# Designing a nanobody against a DUF4019 protein

The target is a bacterial DUF4019 domain-containing protein.

Target sequence: MNEHDGQVDEARAAAEAWLAWVDRGDAHEAWRRASELFRRMVSEEKWRESLERAQLPVGRAVSRTFRSGTYTTELPGAPDGEYVVLEYATTFERKRNGVETVTMQREADGEWRLSGYYIR

Starting nanobody: QVQLVESGGRLVQTGGSLRLSCAASGDTFSIERMGWFRQAPGKEREFVAAISVDNGASYYADSVAGRFTISRDNAKNTVALQMNSLKPEDTAIYYCAASDHPFSFGRWDYWGQGTQVTVSS

Folding the sequences together gives this model.
């Protein structure tokens, strides 16, 4: 039994709830629900622009399969804290073999909130 | 292509101050975040500080918080690290780094050559 399986499960549930906002095109709610760190470092305007640019070549997500979740307190280049890095195999409208990486950060209130997202 | 060049590393006494500078050149329009890392002999490179190009917000490693300040001069595409209350543990090669990825705080695409900081007791 991995000592962090419960934390990975919690972070995964939060990430999938967050991804639902992205999937329906609600960039505002996706940003508002991100971690304080994310909201401070990335303005909502920058989020909208950069997300649109990332999504344009691939289209919307069609299906998503969870692949892995990794708990760490050592995420290089990020502030000290607790993180779960989640990876999904995602079919997009224009890319069959896409990967979504979602980084969740545990905040002081104990909740997991979005602190990273990218499509490759 | 982005090039980063650090300057300002030198020998200082414990308790002293030092300012490092990093100049970015090339396709700097794509840079989203700049930062500093350091590597002491025999240790892994560790994060020091980062600043957002978009809005100037910053964050720090716990080991330097309150002592170091990162800042950016938008007009000159430079970033600086003001280091106060220096300790022997701060001795390291300091690297400037930059990221062109807005949403991944652990992703750093460009690196400078490093500048040596030595803090004597």
């Amino acid at each position: 039994m991995n000592e962090h399986d419960g934390q990975v499960d919690e972070a995964r549930a939060a990430a999938e709830a967050w991804l639902a906002w992205v999937d329906r095109g609600d960039a505002h709610e996706a940003w508002r629900r991100a971690s304080e760190l994310f909201r401070r470092m990335v303005s909502e305007e920058k989020w909208r622009e950069s997300l649109e640019r990332a999504q344009l070549p691939v289209g919307r997500a069609v299906s998503r399969t969870f692949r892995s979740g990794t708990y760490t307190t050592e995420l290089p280049g990020a502030p000290d804290g607790e993180y779960v890095v989640l990876e999904y195999a995602t079919t997009f409208e224009r890319k069959r073999n896409g990967v979504e990486t979602v980084t969740m950060q545990r905040e002081a209130d104990g909740e997991w909130r979005l602190s990273g997202y990218y499509i490759r | 292509q982005v090039q980063l060049v650090e300057s300002g590393g030198r020998l200082v006494q414990t308790g002293g101050s030092l300012r490092l500078s990093c100049a970015a050149s090339g396709d700097t329009f794509s840079i989203e975040r700049m930062g500093w890392f350091r590597q002491a002999p025999g240790k892994e490179r560790e994060f020091v500080a980062a600043i957002s190009v978009d809005n100037g917000a910053s964050y720090y490693a716990d080991s330097v918080a309150g002592r170091f300040t990162i800042s950016r001069d938008n007009a000159k595409n430079t970033v600086a690290l003001q280091m106060n209350s220096l300790k022997p543990e701060d001795t390291a090669i300091y690297y400037c780094a930059a990221s062109d990825h807005p949403f991944s705080f652990g992703r750093w695409d460009y690196w400078g050559q490093g500048t040596q900081v030595t803090v004597s007791s």

The target's site combines a largely helical stretch from Leu37 to Leu51, a strand from Ser115 to Tyr118, and a loop from Leu75 to Pro79. Numbering is sequential along each chain, without an antibody scheme.

All structures and outcomes here are computed predictions, not measurements. Each round makes replacements in the nanobody, starting from the best design so far, and is judged against that design.

## Round 1

Problem: What follows from N55G in CDR2 together with F105P in CDR3?

Solution: The pair ranks far lower. Gly55 loses the hydrogen bond to target Arg40's backbone, while Pro105 gives up target Leu37, Phe38, Met41 and Val42. Uncovering that hydrophobic patch is probably costly, though neither replacement is isolated.

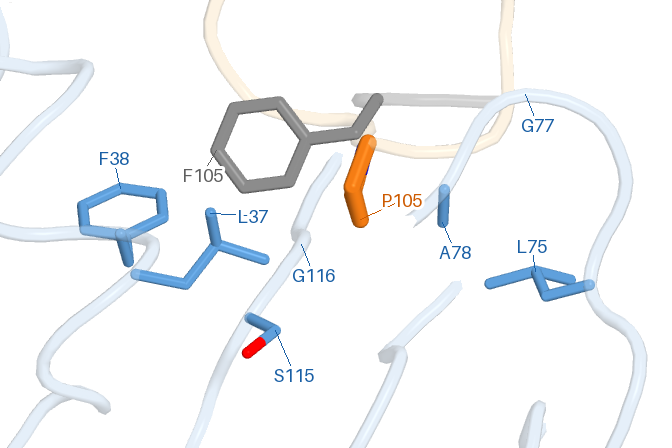
F105P near target Leu37, Phe38 and Ser115, with the old side chain gray, the new orange and target residues blue. Throughout, dashed lines are the polar contacts of just the one model drawn; the description keeps to bonds found in a majority of the models.

## Round 2

Problem: How does the larger ring of F105W fare?

Solution: It is far inferior by the score. Trp105 still meets target Leu37, Met41 and Ser115 but loses Phe38 and Val42, suggesting that the indole cannot settle as deeply.

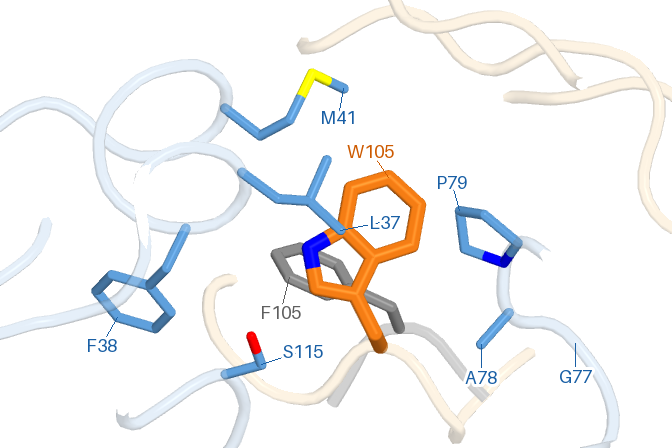
F105W beside target Leu37, Phe38 and Met41.

## Round 3

Problem: What happens when Y59F removes a hydroxyl from CDR2?

Solution: The design ranks lower. Phe59 stays against target Leu37, Met41 and Pro79, but the hydrogen bond to target Gly77's backbone disappears, along with packing on Gly77 and Ala78. The hydroxyl may hold the ring against this loop.

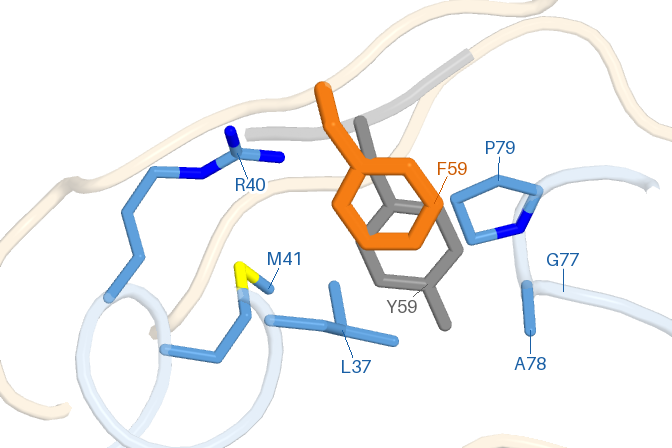
Y59F beside target Met41, Gly77 and Ala78.

## Round 4

Problem: What does F103L, from aromatic to aliphatic, do in CDR3?

Solution: It is computed to be favorable and is carried forward. Leu103 keeps target Phe38, Trp47 and Ser50 and the backbone hydrogen bond with Tyr117, though it no longer packs against Val42 or Tyr117. Binder Arg107 now reaches target Tyr118. A smaller side chain may let CDR3 sit more comfortably.

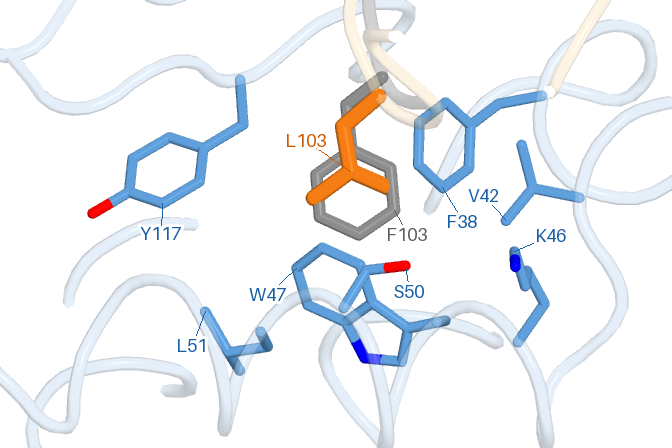
F103L among target Phe38, Trp47 and Tyr117.

## Round 5

Problem: How does the same exchange fare nearby, as F105L?

Solution: This one ranks lower. Leu105 retains target Leu37, Phe38 and Met41 but loses Val42, and binder Arg107 leaves target Tyr118. Leucine probably fills this patch less fully.

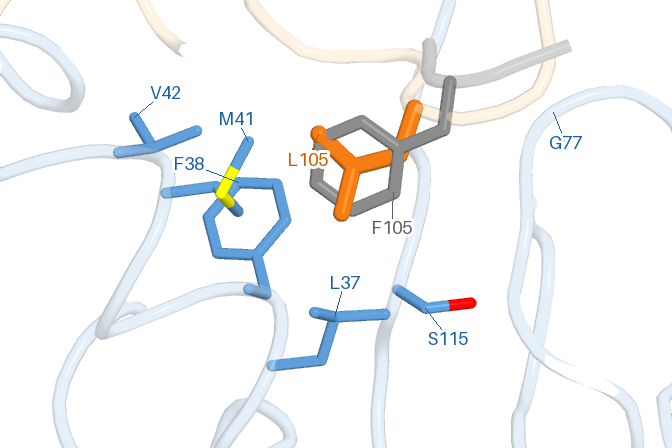
F105L near target Phe38, Met41 and Val42.

## Round 6

Problem: What comes of adding a charge to CDR2 with Y59E?

Solution: It is computed to be strongly unfavorable. Glu59 forms a salt bridge with target Arg40 but abandons Met41, Gly77 and Ala78. The ion pair apparently cannot repay the lost packing and the cost of placing charge among nonpolar residues.

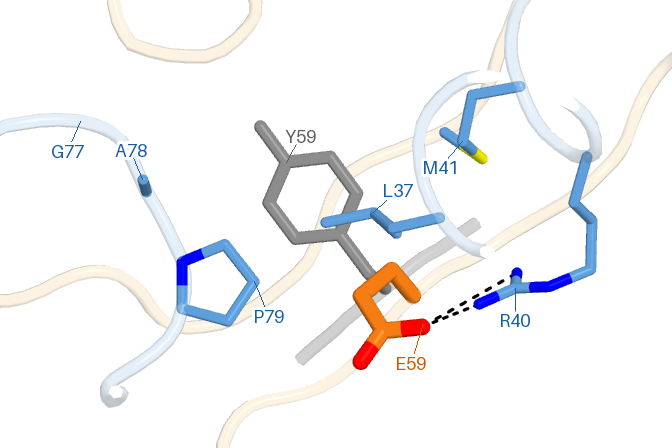
Y59E beside target Leu37, Arg40 and Met41.

## Round 7

Problem: Where does L103Y in CDR3 rank?

Solution: It ranks far lower. Tyr103 keeps leucine's contacts and adds packing against target Tyr117, but binder Phe105 loses target Val42 and binder Arg107 loses target Tyr118. The bulky, polar-tipped ring may displace the rest of CDR3.

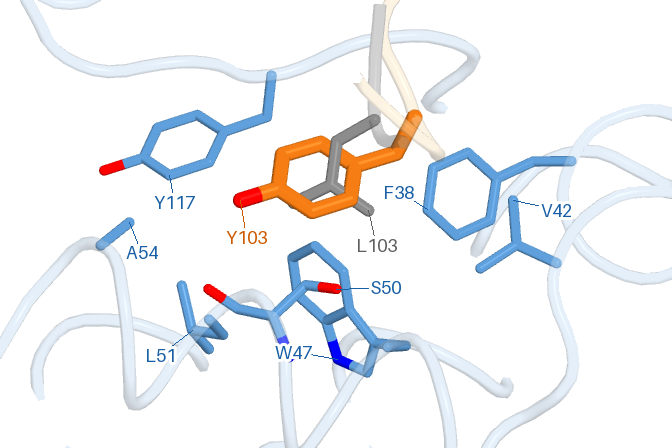
L103Y among target Phe38, Trp47 and Tyr117.

## Round 8

Problem: G106S adds a small side chain to CDR3. What results?

Solution: The design is superior by the score and becomes the best so far. Gly106 only grazes target Pro76, whereas Ser106 rests against target Leu75. Serine may fill a small gap while making the backbone less flexible.

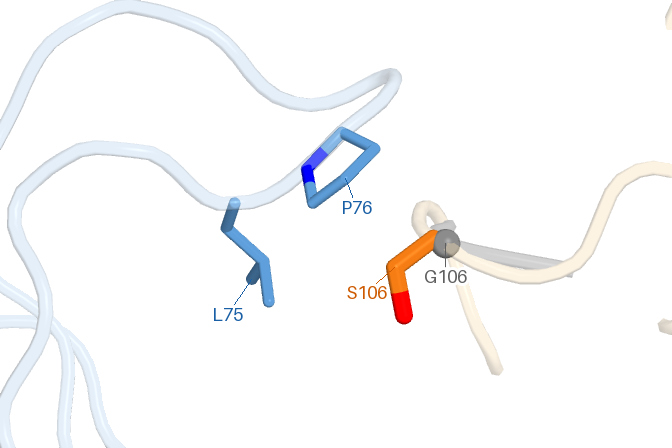
G106S beside target Leu75 and Pro76.

## Round 9

Problem: What if L103V and W108Y shrink two CDR3 side chains?

Solution: The combination is computed to be unfavorable. Val103 keeps the backbone bond with target Tyr117 but loses Ser50, and Tyr108 scarcely reaches target Gly77, where tryptophan packs. Either loss could be responsible.

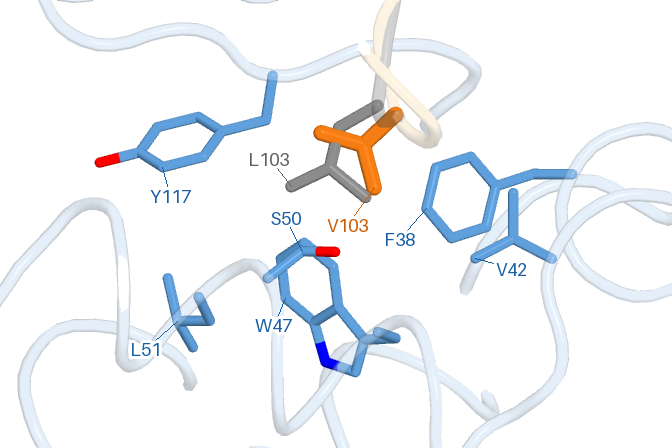
L103V near target Phe38, Trp47 and Ser50.

## Round 10

Problem: How do Y59M in CDR2 and D100L in CDR3 fare together?

Solution: They rank higher, and both are kept. Met59 covers target Leu37, Met41, Ala78 and Pro79 without the bond to Gly77. Binder Asp62 leaves target Asp80, losing a hydrogen bond but also a close like charge. Flexible packing and reduced repulsion may help. Binder position 100 has no lasting target contact before or after, yet could contribute indirectly.

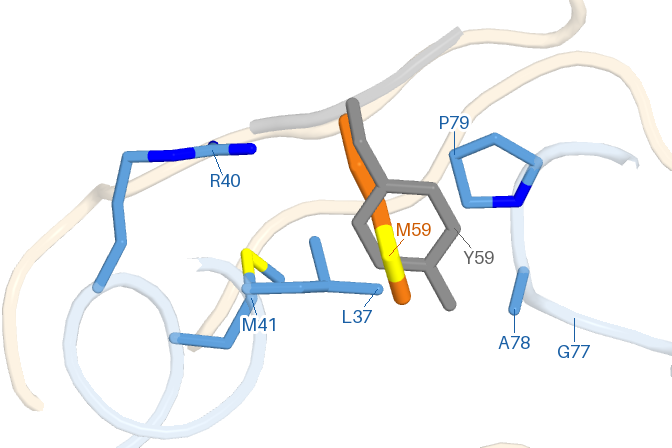
Y59M beside target Leu37, Met41 and Pro79.

## Round 11

Problem: What does F105L do in this new background?

Solution: Again it is inferior by the score. Leu105 misses target Ala78, which Phe105 now reaches, and binder Leu103 loses target Phe38. The phenyl ring seems better able to span the target's helix and loop.

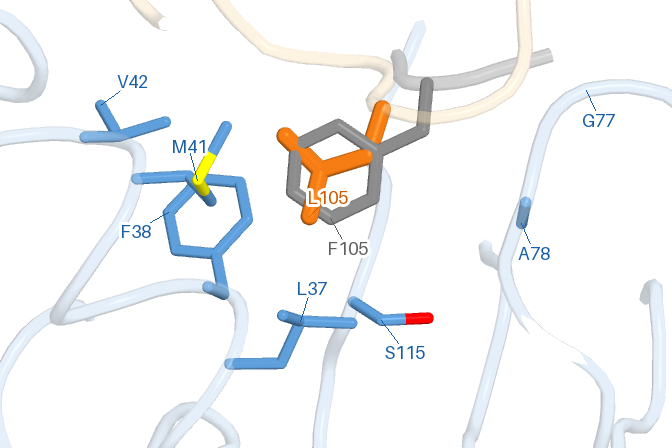
F105L near target Leu37, Phe38 and Ala78.

## Round 12

Problem: What is the effect of P102L with R107K in CDR3?

Solution: The design ranks lower. Leu102 trades target Ser50 for Val42 and Lys46, while Lys107 keeps arginine's contact with target Tyr118. Losing proline's rigidity might matter, but the contacts offer no clear explanation.

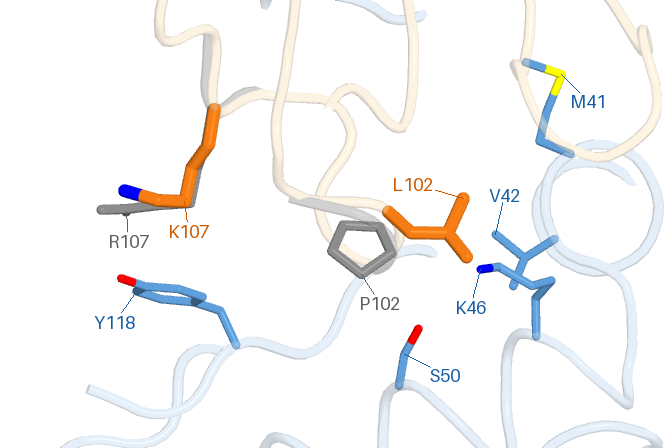
P102L and R107K with target Val42, Lys46, Ser50 and Tyr118.

## Round 13

Problem: How does CDR3 respond to R107Y with W108L?

Solution: The ranking is essentially unchanged, so neither is adopted. Tyr107 still lies against target Tyr118, while Leu108 leaves target Gly77 and only brushes Pro76. A new backbone hydrogen bond between binder Phe105 and target Gly77 may compensate.

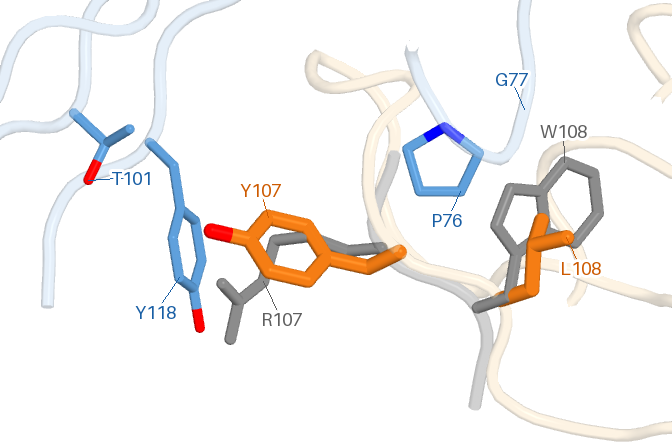
R107Y and W108L with target Pro76, Gly77 and Tyr118.

## Round 14

Problem: What follows from S52V in CDR2 and F105M in CDR3?

Solution: Together they are computed to be unfavorable. Val52 lacks the hydroxyl that bonds to target Met41's backbone, and Met105 exchanges target Phe38 for Ser115. Both losses plausibly contribute.

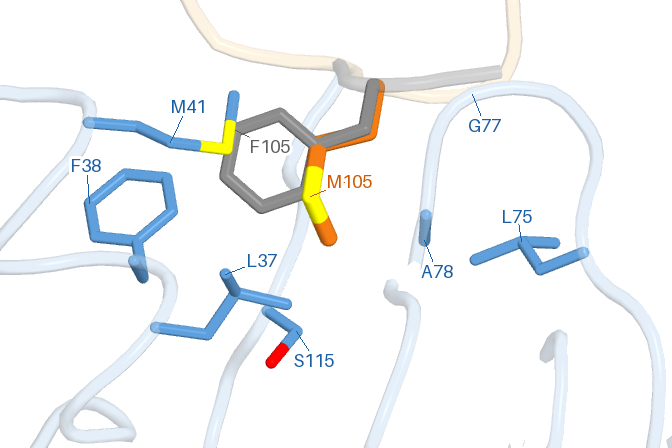
F105M near target Phe38, Met41 and Ser115.

## Round 15

Problem: Where does the small, polar CDR3 replacement L103T rank?

Solution: It is about level, and leucine stays. Thr103 loses target Ser50 but keeps Phe38 and Trp47 and adds a hydrogen bond to Tyr117's backbone. That bond may offset the reduced packing.

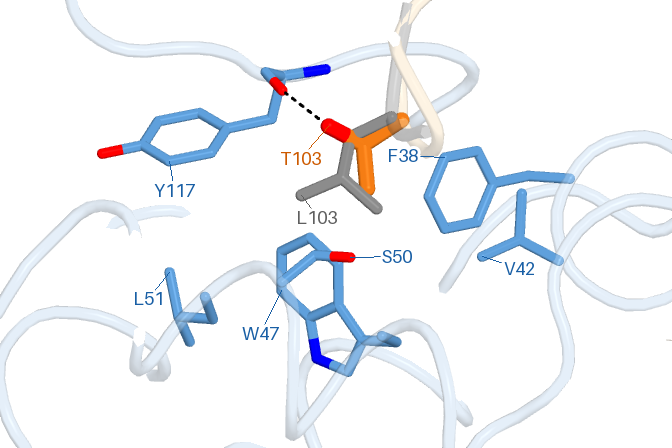
L103T among target Phe38, Trp47 and Tyr117.

## Round 16

Problem: What happens in CDR2 when S52N accompanies the reversion M59Y?

Solution: The result is inferior by the score. Asn52 still bonds to target Met41's backbone but stops packing there. Tyr59 regains its bond to target Gly77, yet binder Asp62 again approaches target Asp80, and binder Asp54 loses target Ser43 and Lys46. These shifts may outweigh the restored bond, though neither replacement can be singled out.

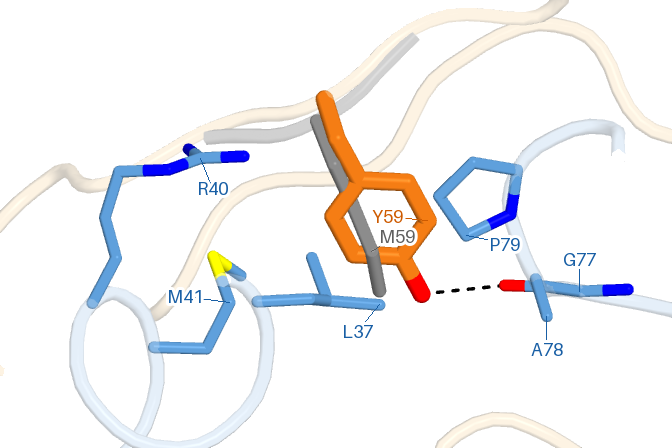
M59Y beside target Met41, Gly77 and Pro79.

## Round 17

Problem: What does the added bulk of A57I do in CDR2?

Solution: The design ranks lower. Ile57 touches target Arg40 and Met41 just as alanine does, while binder Ser52 loses its bond to target Met41. Framework Phe37 and Phe47 lose target Gly77 and Pro79, respectively. The branched side chain may nudge the nanobody out of position.

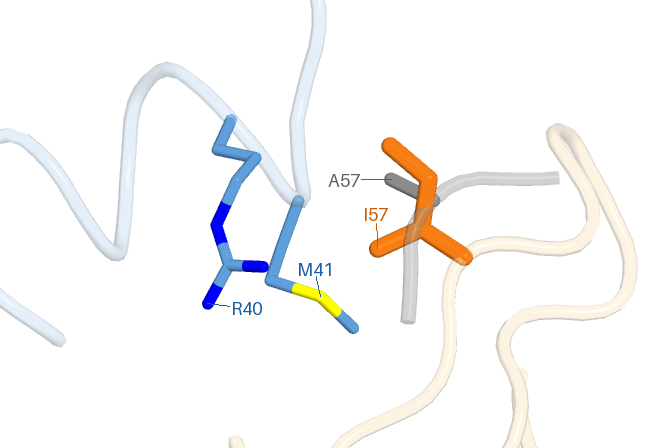
A57I beside target Arg40 and Met41.

## Round 18

Problem: How does F105V fare in CDR3?

Solution: It is computed to be unfavorable. Val105 gains packing and a backbone hydrogen bond with target Ser115 but loses Leu37 and Ala78. The gains apparently cannot replace the ring's coverage.

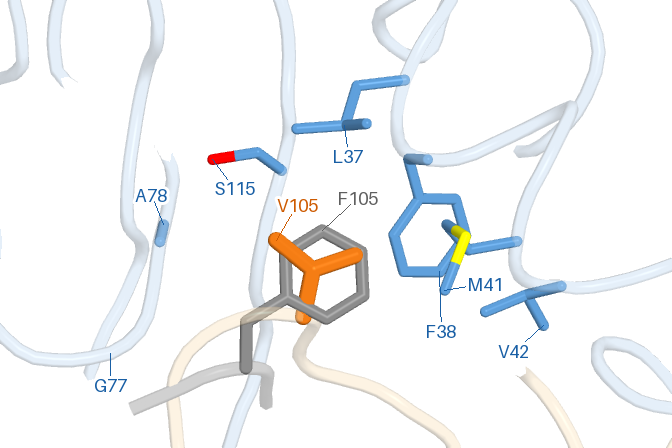
F105V near target Leu37, Ala78 and Ser115.

## The best design and what the target wants

The best design comes from round 10 and carries Y59M, D100L, F103L and G106S. It ranks far higher than the start, and its interface is predicted with confidence.

Final nanobody: QVQLVESGGRLVQTGGSLRLSCAASGDTFSIERMGWFRQAPGKEREFVAAISVDNGASMYADSVAGRFTISRDNAKNTVALQMNSLKPEDTAIYYCAASLHPLSFSRWDYWGQGTQVTVSS

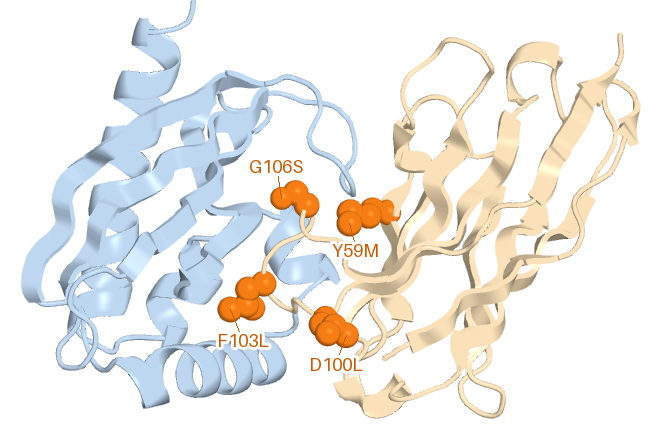
The final complex, with the target pale blue, the binder pale orange and side chains that differ from the start as orange spheres.

The predictions favor a closely fitted hydrophobic core. Binder Phe105 covers target Leu37, Phe38, Met41 and Ala78, and every design that replaces it ranks lower. Binder position 103 suits leucine, or threonine about equally, against target Phe38 and Trp47, with its backbone bonded to Tyr117. At binder position 59, methionine is favored in combination with Leu100, and tyrosine outranks phenylalanine.

Around that core, the predictions favor binder Ser106 against the target's loop and a small Ala57 beside target Arg40 and Met41. The best design also retains hydrogen bonds from binder Ser52, Asp54 and Asn55, and a salt bridge from binder Glu32 to target Lys46. In the binder, the predictions argue against aromatic bulk at 103, negative charge at 59 and a large branched residue at 57.